# Minibinder design review: a Kiloniella PAS domain-containing protein

The target is a PAS domain-containing protein from Kiloniella.

Target sequence: MIDIIRGSELPKQAAAEESFCRLYDYWRSVTPSDRTLPGRQHINPAEITDLLGRVALVDVHHDNDRIHFQYRLWGSIMTDIMGQDCTGKFIHNLFSGKQLETIQHAFESVVEFGCPHFCEVTWGVEEQESRRYKRLLLPLAADGENVNMILGSIAETEPMIEQPSLSRYAR

Starting binder: SSEEAREELERRVLRFLEQFFGDEDSEEMEEKKRAVRELVPELSEEEIARDPEEVLAELIKRVYEEVYRR

Structure prediction before any mutation:
Amino acid sequence: MIDIIRGSELPKQAAAEESFCRLYDYWRSVTPSDRTLPGRQHINPAEITDLLGRVALVDVHHDNDRIHFQYRLWGSIMTDIMGQDCTGKFIHNLFSGKQLETIQHAFESVVEFGCPHFCEVTWGVEEQESRRYKRLLLPLAADGENVNMILGSIAETEPMIEQPSLSRYAR
Amino acid sequence: SSEEAREELERRVLRFLEQFFGDEDSEEMEEKKRAVRELVPELSEEEIARDPEEVLAELIKRVYEEVYRR
């Protein structure tokens, strides 16, 4: 499992996903020259229309000594992959036990270090069959220093088995 | 029906704007929302019959062109 990315290159497992390369390169390209991190205000959705369904935005909420994470935006392709639309939900309302500890730690690491994070994770939102996914997390800081949002994306590492989610309704 | 598809598409694009930029009452946000409401009715039946994700992406591009073409 690969955690914080401190260099300029994605690790090999992340780089195998073209969407992750595209998103990472974009994120780097929009960082102002006088800052170390871009803010949400520097992300132009018209420049990444090919990725909009594959991303999520996470709000970072500070409450005394705790940090809470809430999905602010959740792409429709992510709903297709994960089986649930997580928009508006706090991660402590979606996950529990070890899964919550793992995702909470990953998000906290992004906030603490201000660096991208990559790992392979197991996803099971509502006692669904667990599946493995790749997850890329990119810090956003409105003031250039203090991470206040996380731009994330996931990619499936195992194919869907004969489940209903193989079909899109319109077709 | 095409009218139902247009209404759903409009809701999706407006929701995206609110989620991405936040729930704010700015002139800039209202210009983007107005652009969505003007663009969706102008889509042809061919356009609204396409993959909803492709139509959403195209509308986001058009909204930005409309708002910033000055």
């Amino acid at each position: 499992m690969i955690d914080i990315i401190r260099g300029s290159e994605l690790p090999k497992q992340a780089a195998a996903e073209e969407s992750f390369c595209r998103l990472y390169d974009y994120w780097r390209s929009v960082t102002p020259s006088d800052r170390t991190l871009p803010g949400r205000q520097h992300i132009n959705p018209a420049e990444i229309t090919d990725l909009l369904g594959r991303v999520a935005l996470v709000d970072v909420h500070h409450d005394n000594d705790r940090i809470h994470f809430q999905y602010r935006l959740w792409g429709s392709i992510m709903t297709d992959i994960m089986g649930q639309d997580c928009t508006g939900k706090f991660i402590h309302n979606l996950f529990s036990g070890k899964q919550l500890e793992t995702i909470q730690h990953a998000f906290e690491s992004v906030v603490e270090f201000g660096c991208p994070h990559f790992c392979e994770v197991t996803w099971g939102v509502e006692e669904q069959e667990s599946r493995r996914y790749k997850r890329l997390l990119l810090p956003l800081a409105a003031d250039g220093e203090n991470v206040n949002m996380i731009l994330g994306s996931i990619a499936e590492t195992e194919p869907m088995i004969e489940q209903p989610s193989l079909s899109r309704y319109a077709r | 029906s095409s009218e139902e598809a247009r209404e759903e598409l409009e809701r999706r694009v407006l929701r995206f704007l609110e989620q991405f930029f936040g729930d704010e009452d700015s002139e800039e946000m209202e210009e983007k929302k107005r652009a969505v409401r003007e663009l969706v009715p102008e889509l042809s039946e061919e356009e609204i019959a396409r993959d909803p994700e492709e139509v959403l992406a195209e509308l986001i591009k058009r909204v930005y062109e409309e708002v910033y073409r000055r």

Every structure and every effect on binding described here comes from computation, not from experiment.

## Helix 1 and the binder's periphery

The first candidate is F20Q/K61M; relative to the starting design, predicted binding deteriorates sharply. Binder F20, in helix 1, originally lies against target R40, I43, P45, L57 and L73, with a backbone hydrogen bond to R40, while binder K61 in helix 4 rests on target T49. The variant cannot be placed reliably on the target. Putting polar glutamine in a largely hydrophobic site is a plausible cause, but this pair cannot apportion blame. The starting design remains the template.

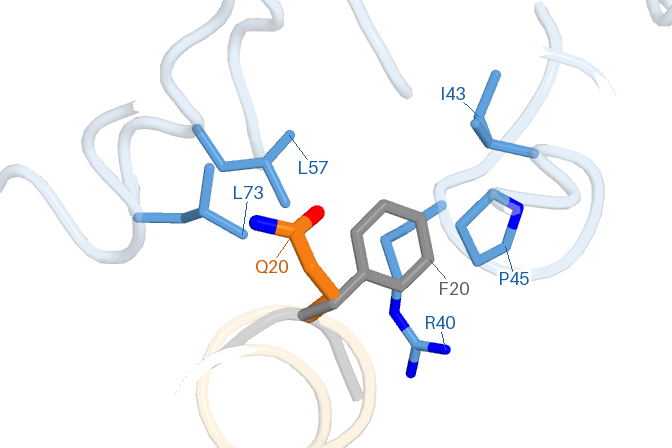
F20Q laid onto the starting pose beside target R40, I43, P45, L57 and L73, with the old side chain gray, the new one orange and target residues blue. Only one of the repeated predictions is pictured each time, with dashes for its possible hydrogen bonds; a bond that most other predictions lack is treated as absent in the text.

As for E8A/Q19N, the binder is predicted to bind better, and both mutations enter the template. Position 8 has no lasting target contact with either residue. The shorter N19 keeps Q19's backbone hydrogen bond to target R72 and its packing on L73. The contacts neither explain the gain nor say which mutation supplies it.

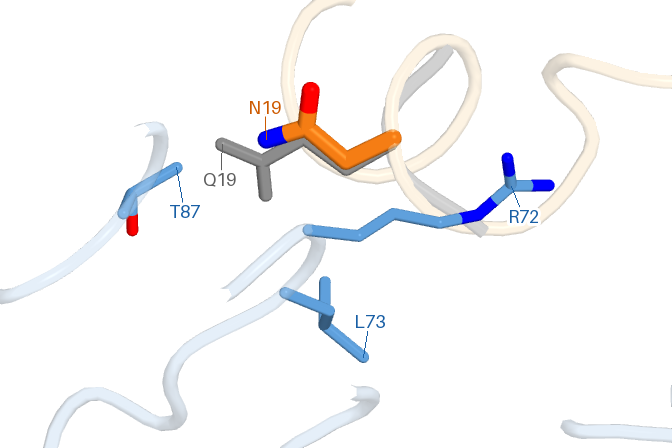
Q19N with target R72, L73 and T87.

Under E31R, modelled binding is essentially unaffected. Neither side chain at this helix 2 position engages the target, which probably explains why reversing the charge matters so little. The template keeps E31.

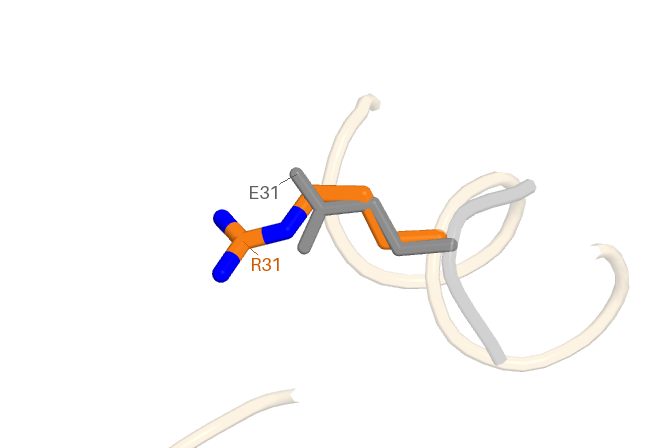
E31R, with no target residue close enough to draw.

Evaluation of K61M alone places its predicted binding level with the template, and it is not kept. In this background, lysine and methionine both merely graze target A46. That tolerance points to F20Q as the likely cause of the first candidate's loss.

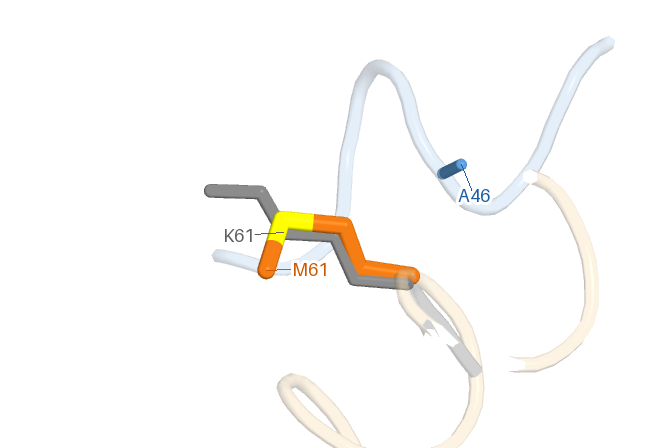
K61M beside target A46.

What G22A does to predicted binding is next to nothing. Alanine turns this loop position's faint contact with target R72 into packing, and binder F21 and K61 settle against target R40 and A46, respectively. However, binder N19 loses its hold on target R72 and L73. The gains and losses may cancel, and G22 stays.

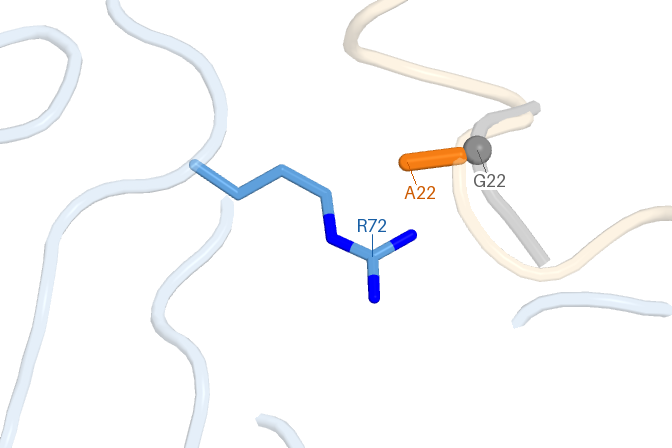
G22A beside target R72.

With A8R, computed binding persists about unchanged. Arginine finds no stable partner on the target, just as alanine and glutamate found none at this helix 1 position. The template retains A8.

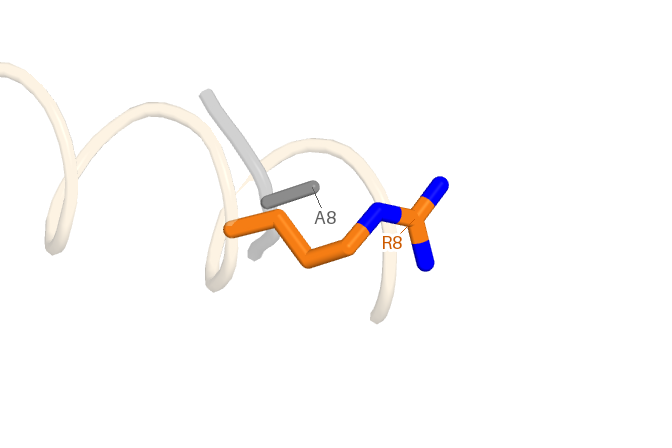
A8R, with no target residue within drawing range.

## Helix 4, helix 1 and the loop by target R40

As for I60L, the binder is expected to bind about as well as before. I60 in helix 4 sits against target P45, A46 and L52, whereas the differently branched leucine only skims them. Binder F20 also loses a backbone hydrogen bond to target R72, while binder F21 and D23 gain packing on target R40 and M149, respectively, perhaps in compensation. I60 is retained.

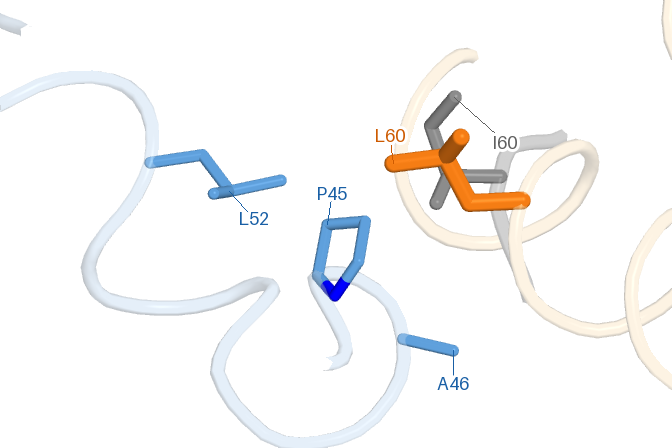
I60L with target P45, A46 and L52.

Under L9M, predicted binding is better, and the mutation joins the template. Neither residue at this helix 1 position makes sustained contact with the target. An indirect effect on the binder's own packing is possible, but the contacts offer no explanation.

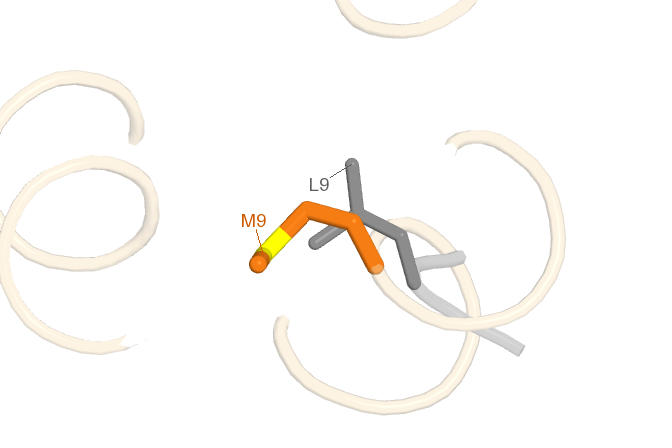
L9M, with no target residue near enough to show.

Assessment of F21E puts its computed binding on a par with the template. F21, in helix 1, packs on target P45 and makes backbone hydrogen bonds to R40 and R72; glutamate replaces these with a salt bridge to R40. Binder I60 also loses contact with target A46 and T49, and binder K61 with T49. The charge pair may offset these losses, but F21 stays.

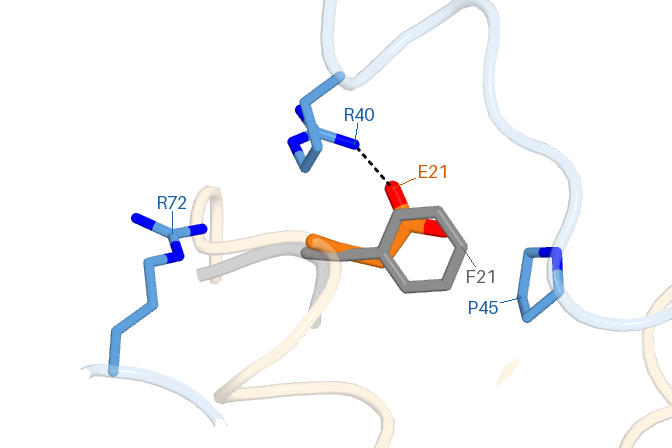
F21E with target R40, P45 and R72.

What E24I does to predicted binding is reduce it. Binder E24, in the loop, forms a salt bridge with target R40, while isoleucine can only lean against that arginine. Hydrophobic contact appears to be a poor substitute for the complementary charge, and the template keeps E24.

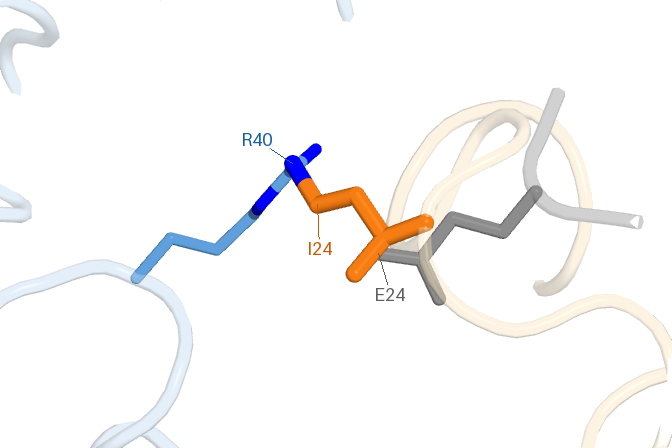
E24I beside target R40.

## The target's S76 edge and P45 patch

Next is F16H/E53R; relative to the template, modelled binding deteriorates greatly. F16 in helix 1 covers target P45, L52 and L73, but the smaller, more polar histidine reaches only L52. In helix 4, R53 preserves E53's hydrogen bond to target S76, adds packing on S76 and I77, and forms a salt bridge with D80. Binder R15 also pairs with target D85, and binder F20 gains contact with target L73. Lost hydrophobic coverage may outweigh all these additions, although neither mutation is tested alone. Both are discarded.

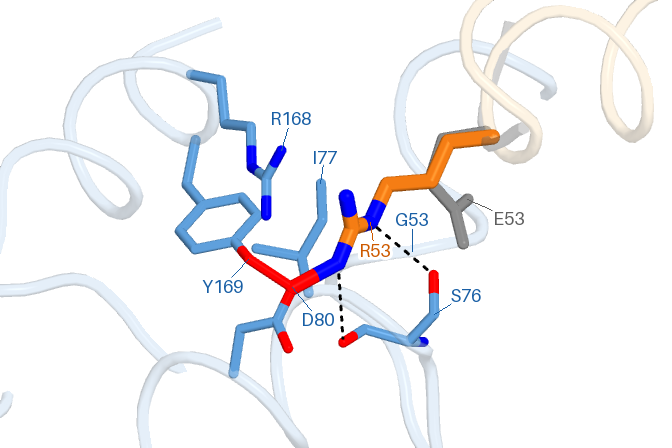
E53R with nearby target residues, including S76, I77 and D80.

As for R12P/F21N, the binder is predicted to bind worse, and neither mutation is kept. R12's slight contact with target S76 disappears, and N21 only brushes target R40, without F21's hydrogen bonds or packing on P45. The pose shifts: binder A57 and I60 lose packing, despite new contacts from binder N19, D23 and K61. Proline lacks a backbone NH and could distort helix 1, but its effect cannot be separated from that of F21N.

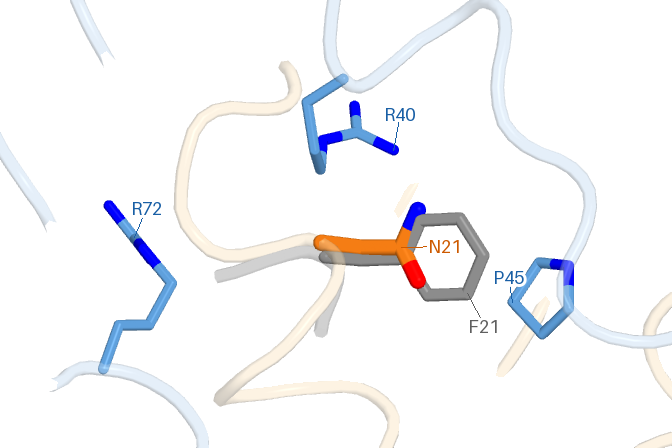
F21N with target R40, P45 and R72.

Under F20K, predicted binding is far worse. The template's F20 nestles against target R40, I43, P45 and L57 and makes a backbone hydrogen bond to R72; with lysine, no dependable pose emerges. A flexible, charged chain presumably cannot replace the broad nonpolar ring. F20 stays.

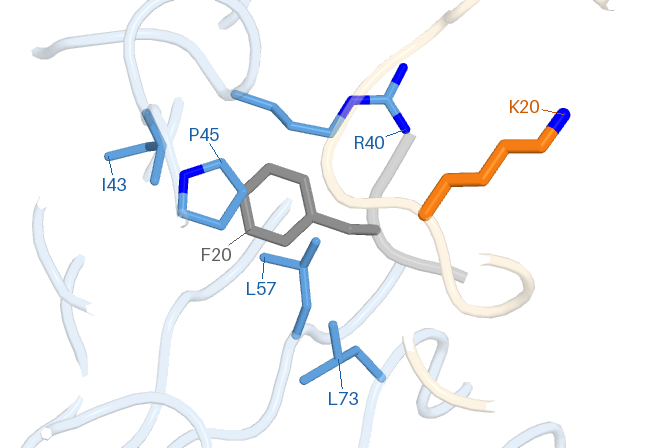
F20K with target R40, I43, P45, L57 and L73.

Evaluation of A57G places its predicted binding above the template, so it is carried forward. Binder A57 in helix 4 rests on target T49, which glycine hardly reaches. Removing the methyl group might let the helix seat more comfortably, but the reduced contact does not itself explain the gain, and glycine usually costs helix stability.

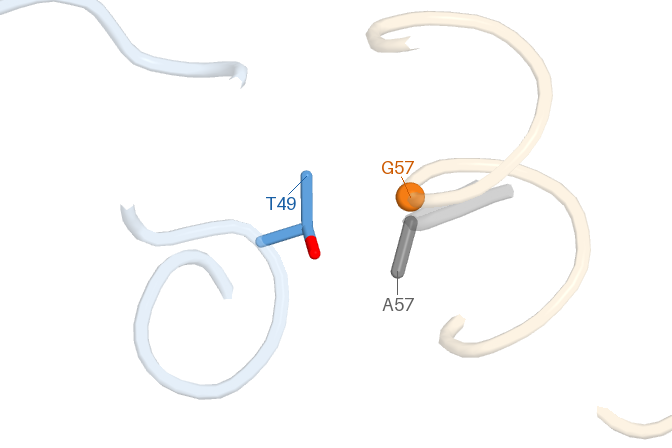
A57G beside target T49.

What F20E/I60F does to computed binding is reduce it drastically. In the template, F20 contacts target R40, I43, P45 and L57, and I60 contacts target P45 and A46; the variant has no credible docked arrangement. Losing the ring at position 20 fits the earlier results, even though glutamate could in principle pair with target R40. The bulkier F60 may also contribute, but is not isolated. Neither mutation is retained.

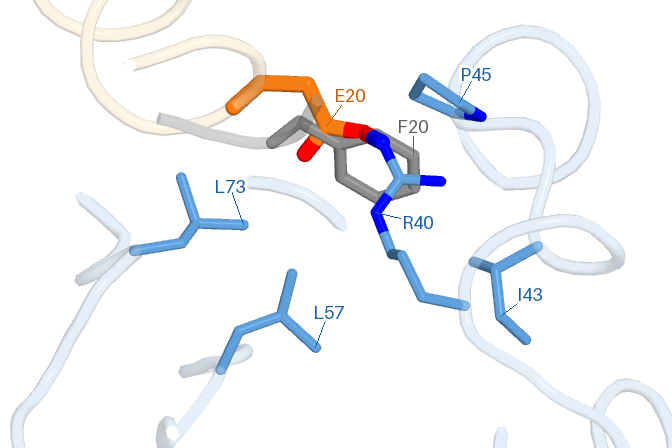
F20E with target R40, I43, P45, L57 and L73.

## The helix ends and the site around binder F20

With Y68D, predicted binding improves, and this candidate becomes the template. Position 68, near the end of helix 4, has no persistent target contact before or after. Elsewhere, binder D25 gains a salt bridge with target R40 and binder I60 packs on target L52, while binder F21 leaves target P45. Any benefit therefore appears to be indirect.

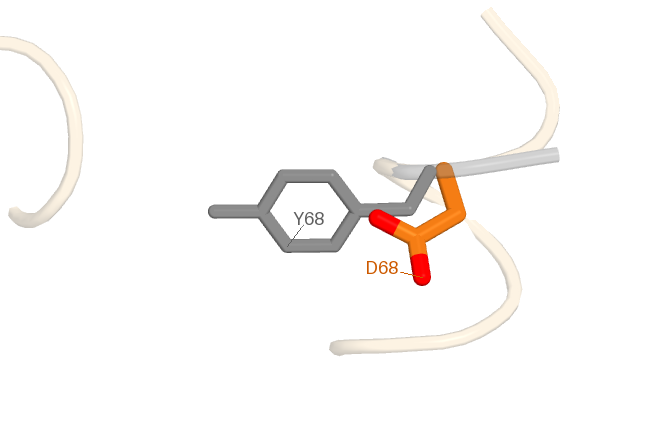
Y68D, with no target residue close enough to draw.

As for F20L, the binder is expected to bind much worse. Leucine keeps the backbone hydrogen bond to target R40 and packs on P45 and L73, but gives up F20's packing on R40, I43 and L57 and its hydrogen bond to R72. Binder F21's hydrogen bond to target R72 and binder D25's salt bridge to target R40 also vanish. Hydrophobicity alone seems insufficient: the site appears to need the ring's size and flat shape. The template keeps F20.

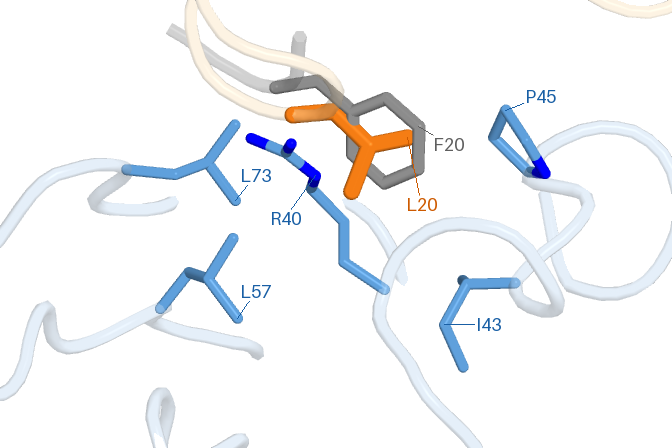
F20L with target R40, I43, P45, L57 and L73.

Under A5L, modelled binding is about the same. Neither residue engages the target from this early position in helix 1, so the extra bulk apparently has nothing to act on. A5 stays.

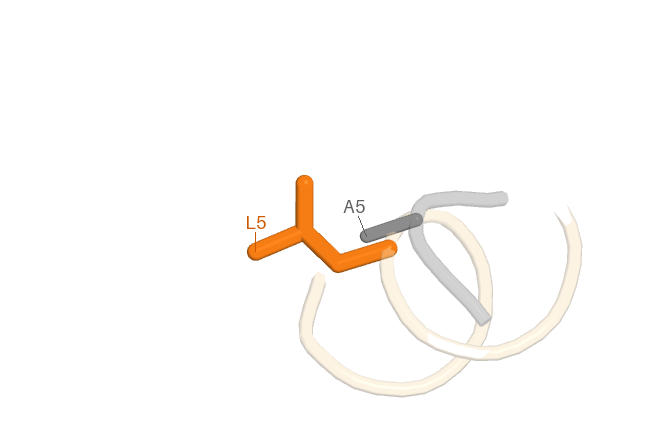
A5L, with no target residue within drawing range.

## The resulting interface

The best design carries E8A/L9M/Q19N/A57G/Y68D. It has a confidently modelled interface and is predicted to bind far better than the starting design.

Final binder: SSEEAREAMERRVLRFLENFFGDEDSEEMEEKKRAVRELVPELSEEEIARDPEEVLGELIKRVYEEVDRR

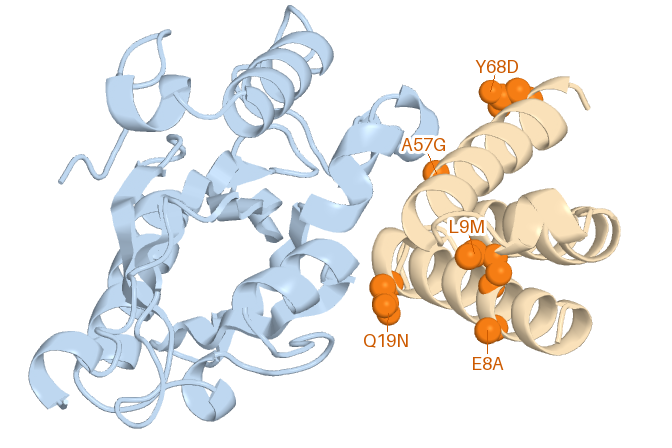
The final complex, with the target pale blue, the binder pale orange and side chains that differ from the start as orange spheres.

The predictions favor covering the hydrophobic patch around target P45. Binder F20, against target R40, I43, P45 and L57, has the strongest support, since every candidate replacing it fares far worse. Binder F16 covers target P45, L52 and L73 and is probably best left a nonpolar aromatic, though that evidence comes from a double mutation. From helix 4, I60 meets target P45, A46 and L52, with leucine tolerated, while binder Y64 lies on target N44, P45 and A46 and remains untested.

Around that patch, the models favor acidic loop residues: binder E24 pairs with target R40 and R72, and binder D25 with R40. Binder N19, F20 and F21 make backbone hydrogen bonds to target R72, and binder R12 and E53 hydrogen bond to target S76. Binder positions 21 and 61 allow some variation. Glycine is preferred to alanine at 57, and M9 and D68 help without steady target contact.

The predictions argue against a polar, charged or smaller aliphatic side chain at binder position 20 and against trading E24's charge for a hydrophobic group. More tentatively, they discourage proline within helix 1 and giving up central hydrophobic coverage for salt bridges at the rim.